Fitting a nanobody to a DUF302 domain

The surface covered by this nanobody consisted of the edge of a beta sheet and a neighbouring helix, with acidic side chains scattered around a hydrophobic patch. It belonged to the target, a DUF302 domain-containing protein from Actinomycetes. All structures and binding outcomes here were predicted by computation, and none was measured.

Target sequence: MNLRTRHLQVFGVIDHAAAARTAGLTMLFETVIVFGNPAVGTALMLADPRIGYDLPMRMLVRALPTGGSEIVYRDPMTLASEYDLADVVPVLEKLSSLLLDIADGIR

Starting nanobody: QVKLEESGGGSVQAGGSLRLSCAASGHISSTYIMGWFRQVPGKEREGVARIYTGSGYTWYADSVRDRFTISQDNAKNTVYLQMNSLKLEDTAIYYCTLYPIYGGYVDLHHRVWGQGTQVTVSS

Structure prediction before any mutation:
Amino acid sequence: MNLRTRHLQVFGVIDHAAAARTAGLTMLFETVIVFGNPAVGTALMLADPRIGYDLPMRMLVRALPTGGSEIVYRDPMTLASEYDLADVVPVLEKLSSLLLDIADGIR
Amino acid sequence: QVKLEESGGGSVQAGGSLRLSCAASGHISSTYIMGWFRQVPGKEREGVARIYTGSGYTWYADSVRDRFTISQDNAKNTVYLQMNSLKLEDTAIYYCTLYPIYGGYVDLHHRVWGQGTQVTVSS
């Protein structure tokens, strides 16, 4: 994953299948990657501080029962309907494009 | 079960223009991302242009910026790629793609590819 070449910091990895195993349960691979760029996050939080609840960005990667994997992430443009982000819409648009590039590259 | 129908490919001399079309049909999410990748045989596909149908935001690869324009007709679930000032290196198979957005989430498993259309640029 090329998050560092895009100036993105990995804040954490949540391995749900490993957590299930510590509880004596079994599930297919499912992992959440938590990452962001502090400069981008700060710009959004200066526009509406409440958005810090929904930051940093997250991407879900999971195994499919049929084989292969699924990559899912929340489109940042949906945040424009939940927070007062009118002055930073271009930031959200660039973030949307960046997330798609990262998701396509993970394969 | 989304289907993509592409058209507009063909042969043109360098400096010429072509316009690609891609129409989506079937059970389509209310918002989605559409665009084109291209592939020269033996090489990896590369992204060319995308449009985010909800916001109207467009993205272009650096190699085509200022020469290609992507646009949409939401009433027809169709996007167009106007390719101007074509170069020999633009020769490739162009694939339309659609990424559905469900409940605000982009899901790459449900990404749809068109059959591809050949664009050939000659000197």
């Amino acid at each position: 994953m090329n998050l560092r070449t895009r100036h993105l910091q990995v804040f954490g990895v949540i391995d749900h299948a490993a957590a299930a195993r510590t509880a004596g349960l079994t599930m297919l691979f499912e992992t959440v990657i938590v990452f962001g760029n502090p400069a981008v996050g700060t710009a959004l939080m200066l526009a509406d501080p409440r958005i810090g609840y929904d930051l940093p960005m997250r991407m879900l990667v999971r195994a499919l029962p049929t084989g292969g994997s699924e990559i899912v992430y929340r489109d940042p443009m949906t945040l424009a309907s939940e927070y007062d982000l009118a002055d930073v819409v271009p930031v959200l648009e660039k973030l949307s494009s960046l997330l798609l590039d990262i998701a396509d590259g993970i394969r | 079960q989304v289907k993509l129908e592409e058209s507009g490919g063909g042969s043109v001399q360098a400096g010429g223009s072509l316009r690609l079309s891609c129409a989506a049909s079937g059970h389509i999410s209310s918002t989605y991302i559409m665009g084109w990748f291209r592939q020269v045989p033996g090489k990896e596909r590369e992204g060319v242009a995308r449009i985010y149908t909800g916001s109207g935001y467009t993205w272009y690869a650096d190699s085509v910026r200022d020469r290609f324009t992507i646009s949409q007709d939401n009433a027809k679930n169709t996007v167009y790629l106007q390719m101007n000032s074509l170069k020999l290196e633009d020769t490739a198979i162009y694939y339309c793609t659609l990424y559905p957005i469900y409940g605000g989430y982009v899901d790459l498993h449900h990404r749809v590819w068109g059959q591809g259309t050949q664009v050939t640029v000659s000197s």

Residues are numbered sequentially along each chain, not by an antibody scheme. At the start, the binder's CDR3 loop ran along the sheet edge, where G104, V106 and L108 made backbone hydrogen bonds to target D75, Y73 and I71, respectively. CDR2 lay against the target helix between E93 and D101. Each trial made one or more swaps in the best binder so far, called the baseline.

Trial 1 made the swap Y52→R in CDR2, where the tyrosine had rested against target S96. Introducing it raised the predicted affinity, and this design became the baseline. The arginine formed a salt bridge with target D75, touched M77 and hydrogen-bonded to S96. Binder S55, Y57 and I101 also gained contacts with target E93, K94 and D75, respectively. A long, positive side chain probably suited this acidic corner.

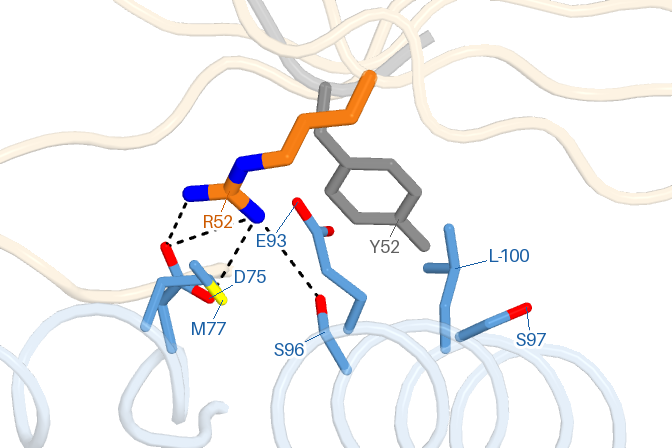
Y52→R is shown near target D75, M77, E93 and S96, with the old side chain gray, the new one orange and target residues blue. Each close-up shows one of several predicted models, with close polar atoms joined by dashes; only those that persist from model to model count as bonds in the text.

Trial 2 combined I101→F + L108→P in CDR3. The isoleucine had touched target D75, while the leucine had touched target I71 and A103 and bonded to the I71 backbone. Judged against the baseline, the pair diminished predicted binding and was dropped. The phenylalanine still met target D75, and the proline lay against Y73, L100 and A103, but the bond to I71 was gone. Proline has no amide hydrogen to donate, a likely cause, although neither swap was tested alone.

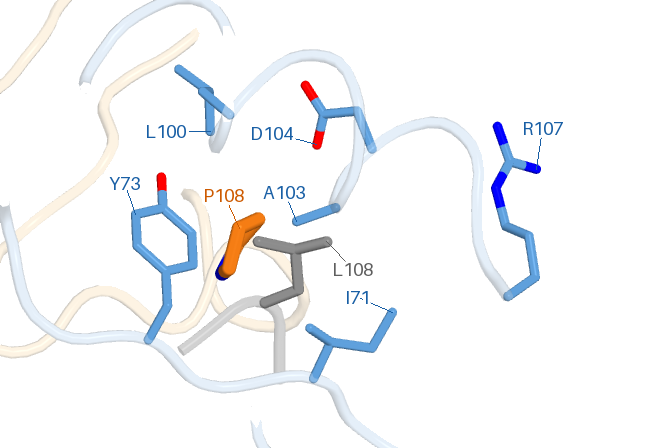
L108→P is shown among target I71, Y73, L100 and A103.

Trial 3 tested H109→Y at a CDR3 position that had touched target L64. This binder was expected to bind less avidly than the baseline, so histidine stayed. The tyrosine reached both target L64 and E70, and its contacts did not explain the decline.

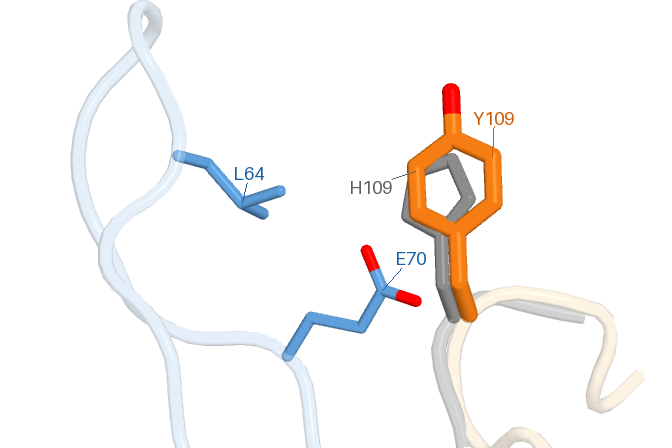
H109→Y is shown beside target L64 and E70.

Trial 4 applied R52→G to the arginine that engaged target D75, M77 and S96. The swap sharply lowered the predicted affinity and was rejected. Glycine made no lasting contact, and binder I33, S55 and Y57 lost their respective contacts with target L100, E93 and K94, though others appeared. The arginine may have helped to seat the surrounding loops as well as supplying a charge.

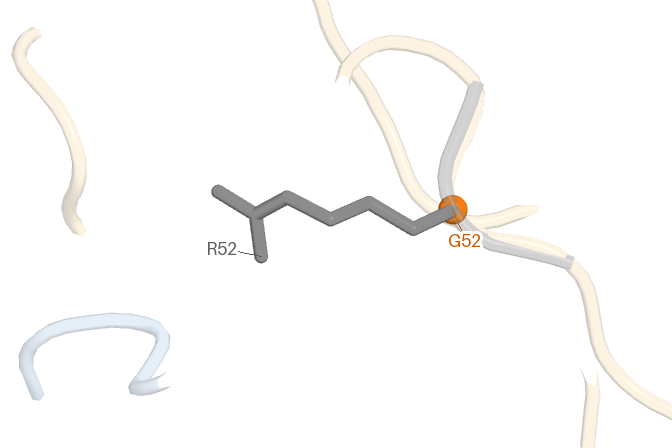
R52→G is shown with the old binder laid onto the new pose and no target residue close enough to draw.

Trial 5 made Y57→D in CDR2, where the ring had lain against target E93 and K94. Relative to the baseline, it greatly diminished modelled binding and was discarded. The aspartate sat close to the negative charge of target E93, and binder S55 lost its hydrogen bond to that residue. Repulsion and the loss of the ring's broad surface probably both contributed.

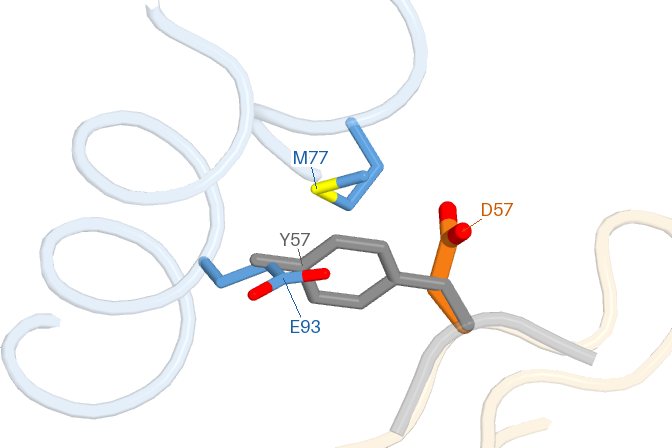
Y57→D is shown near target M77 and E93, with the old binder laid onto the new pose.

Trial 6 made D107→R in CDR3, where the aspartate had touched target V72 and the similarly charged E70. The resulting binder was expected to bind more avidly and became the baseline. The arginine kept the contact with target V72 and formed a salt bridge with E70. Turning a repulsion into an attraction was the likely source of the gain.

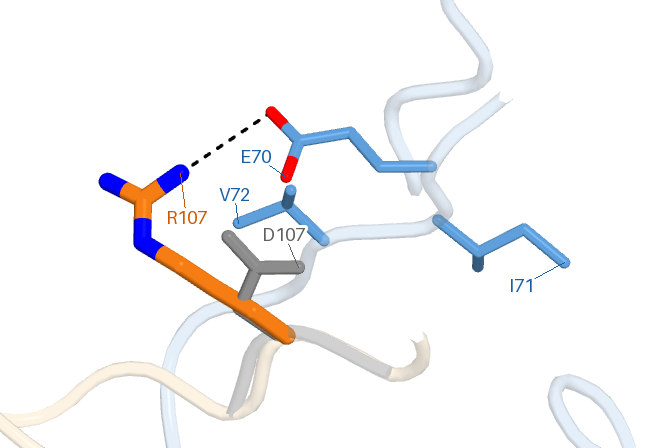
D107→R is shown alongside target E70, I71 and V72.

Trial 7 tested R52→I, again replacing the partner of target D75, M77 and S96. Introducing isoleucine lowered the computed affinity, and arginine was retained. The new side chain touched only target E93. Being short and nonpolar, it presumably could not make up for the salt bridge and hydrogen bond.

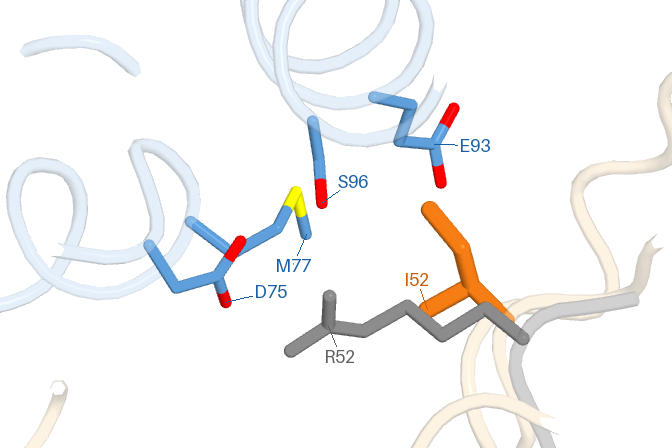
R52→I is shown with target D75, M77, E93 and S96.

Trial 8 made V106→F, where the valine had leaned on target Y73 and bonded to its backbone. Compared with the baseline, the swap weakened predicted binding and was not kept. Phenylalanine preserved both interactions and also reached target D75 and L100. The wider contact brought no benefit, and the reason for the loss was not evident.

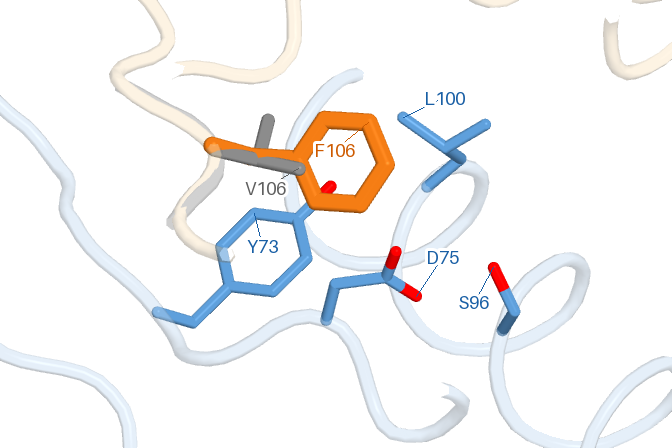
V106→F is shown near target Y73, D75, S96 and L100.

Trial 9 tried L108→I at the position lying against target I71 and A103. This binder was expected to bind about as avidly as the baseline, which stayed in place. Isoleucine kept the same neighbours and the backbone bond to target I71, suggesting that the site tolerated either branching pattern.

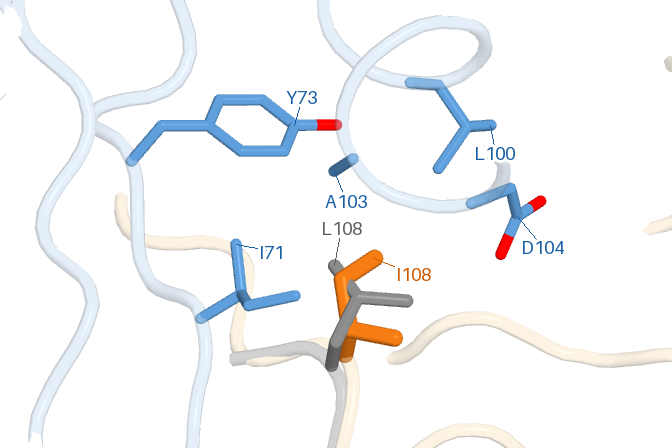
L108→I is shown among target I71, Y73, L100 and A103.

Trial 10 combined R52→Y + H109→G. The arginine had engaged target D75, M77 and S96, and in this baseline the histidine hydrogen-bonded to target E70. Together the swaps lowered the predicted affinity and were dropped. Tyrosine only grazed target D75 and M77, glycine scarcely reached E70, and the neighbouring contacts gained in trial 1 disappeared. Undoing that earlier swap probably hurt, but the glycine's share could not be separated.

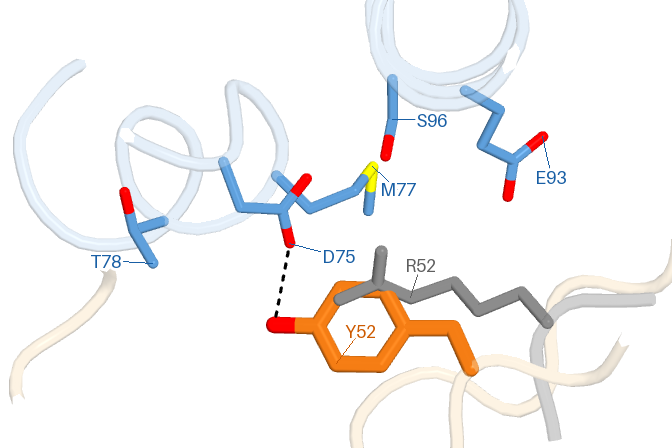
R52→Y is shown near target D75, M77, E93 and S96.

Trial 11 applied V106→T to the valine paired with target Y73. Judged against the baseline, it diminished modelled binding, and valine stayed. Threonine kept both the backbone bond and the contact with target Y73, so no lost interaction accounted for the result. The two side chains are similar in shape, and a hydroxyl may have suited this spot less than a methyl group.

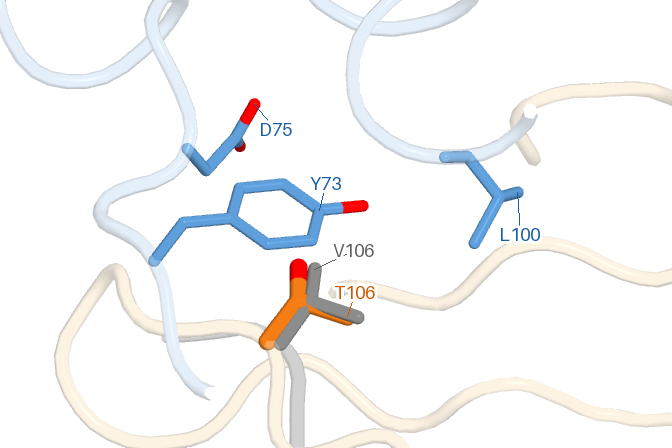
V106→T is shown beside target Y73, D75 and L100.

Trial 12 combined L108→M + H109→S, replacing the leucine against target I71 and A103 and the histidine bonded to target E70. This binder was expected to bind more avidly, and both swaps entered the baseline. Methionine kept the leucine's interactions and extended to target L100 and D104, while serine preserved the hydrogen bond to E70. A flexible chain may have filled the space between strand and helix better, or the smaller polar neighbour may have fitted more easily. The gain belonged to the pair.

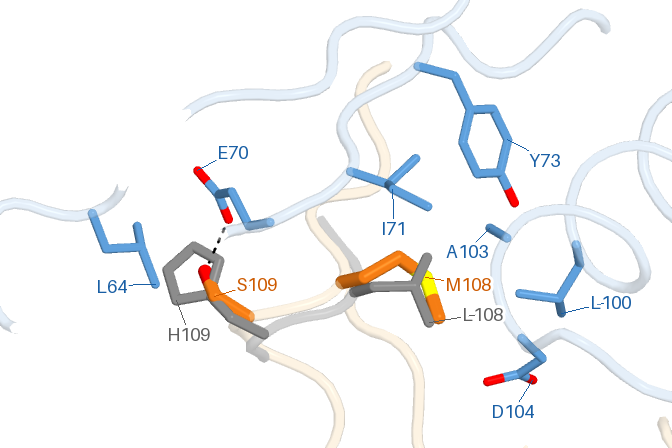
L108→M + H109→S is shown with target E70, I71, L100, A103 and D104.

Trial 13 made R50→L + G54→R in CDR2. The original arginine had hydrogen-bonded to target S97, touched L100 and formed a salt bridge with D101, whereas the glycine had no stable partner. Introducing the pair left the predicted affinity about the same, and the baseline stood. Leucine met target I106, and binder R54 found no lasting contact. Binder G47 gained a backbone bond to target I106 and binder R52 a salt bridge to target E93, while some packing elsewhere was lost. These gains and losses may have cancelled.

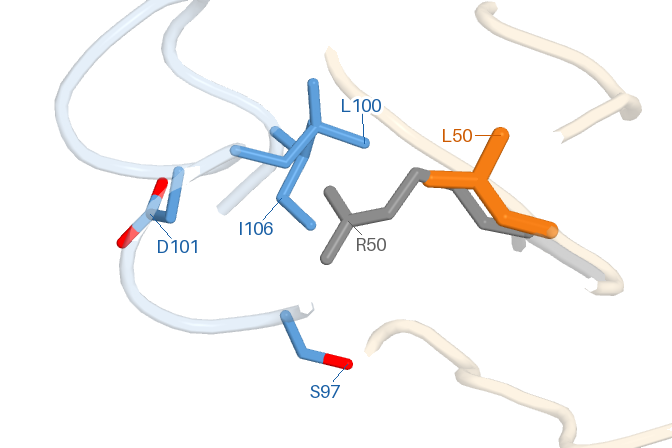
R50→L is shown near target S97, L100, D101 and I106.

Trial 14 tested Y99→R in CDR3, where the tyrosine had covered target L100 and D104 and hydrogen-bonded to the latter. Against the baseline, the swap greatly diminished predicted binding and was rejected. Arginine still touched target L100 and formed a salt bridge with D104, but binder M108 lost contact with target L100. The ring probably supplied a fit that the added charge could not replace.

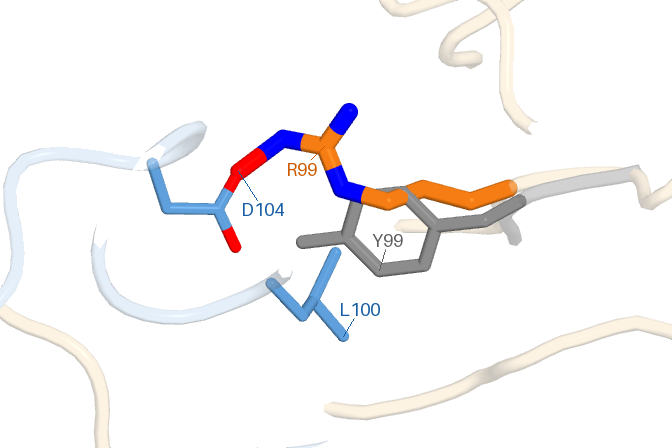
Y99→R is shown against target L100 and D104.

Trial 15 made R52→K, where the arginine now paired with target D75 and touched M77. The lysine variant was expected to bind less avidly than the baseline and was set aside. It formed salt bridges with target D75 and E93 but lost M77, and binder I101 no longer touched target D75. Charge alone seemed insufficient, perhaps because arginine's flat guanidinium group also offered a packing surface.

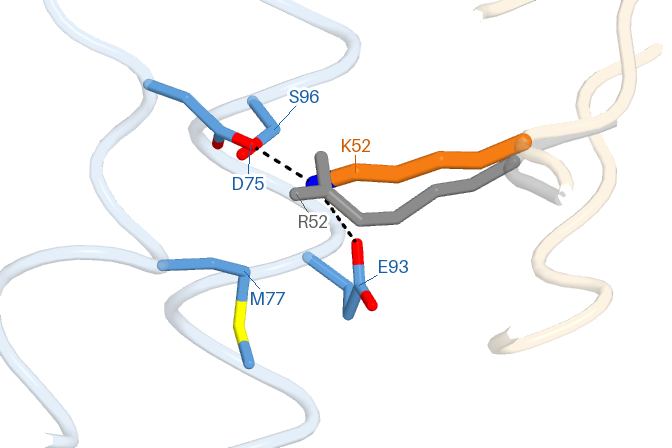
R52→K is shown with target D75, M77, E93 and S96.

Trial 16 combined Y102→E + V106→F in CDR3. The tyrosine had made no persistent contact, and the valine had paired with target Y73. Introducing both kept the computed affinity about level, and the baseline was unchanged. Glutamate found no stable partner, while phenylalanine retained the interactions with target Y73 and added D75. Binder R52 also reached target E93, and binder M108 reached target Y73. Phenylalanine alone had fared worse in trial 8, so either the glutamate or the intervening changes to the baseline may have offset its cost.

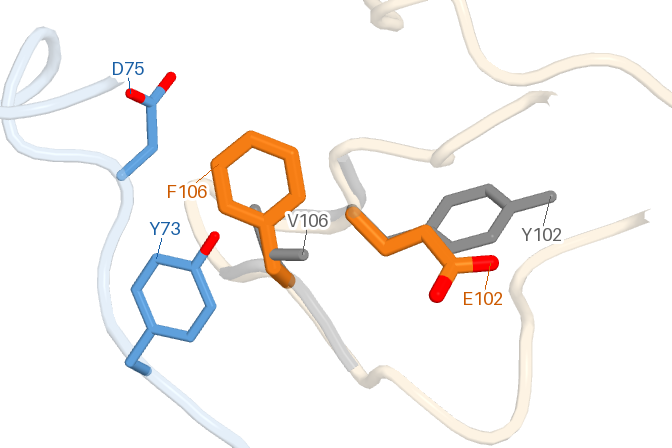
Y102→E + V106→F is shown with target Y73 and D75.

The best design overall came from trial 12 and carried Y52→R + D107→R + L108→M + H109→S. It was predicted to bind far better than the starting nanobody, and its interface was modelled with confidence.

Final nanobody: QVKLEESGGGSVQAGGSLRLSCAASGHISSTYIMGWFRQVPGKEREGVARIRTGSGYTWYADSVRDRFTISQDNAKNTVYLQMNSLKLEDTAIYYCTLYPIYGGYVRMSHRVWGQGTQVTVSS

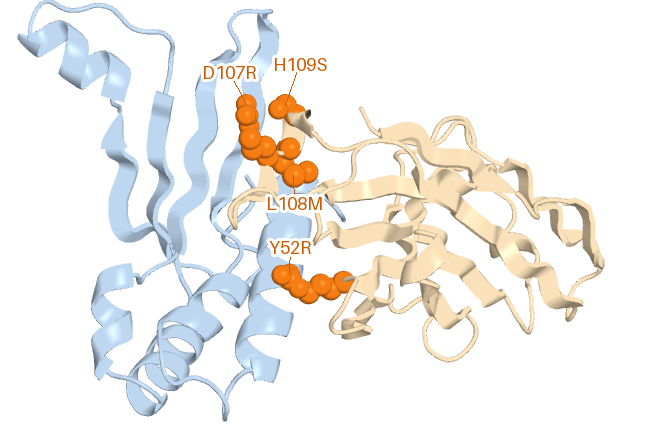
The whole final complex is shown with the target pale blue, the binder pale orange and the side chains that differ from the start as orange spheres.

Taken together, the predictions favored a binder that paired its CDR3 backbone with the target's sheet edge through positions 104, 106 and 108, and placed arginines at 52 and 107 opposite target D75 and E70. They favored tyrosines at binder positions 57 and 99 against the helix, and a compact, nonpolar valine at 106. Position 108 accepted aliphatic side chains, and methionine there did best in combination with serine at 109. Binder R50 engaged the helix too, but could be replaced at little predicted cost in the one pairing tried.

The predictions argued most strongly against glycine at binder position 52, an acid at 57 beside target E93, and arginine in place of the ring at 99. They also disfavored the other replacements tried for R52, threonine or a lone phenylalanine swap at 106, tyrosine at 109 and, probably, proline in the paired strand. Although this surface was acidic, positive charge improved modelled binding only at particular positions, apparently where the side chain's shape also fitted.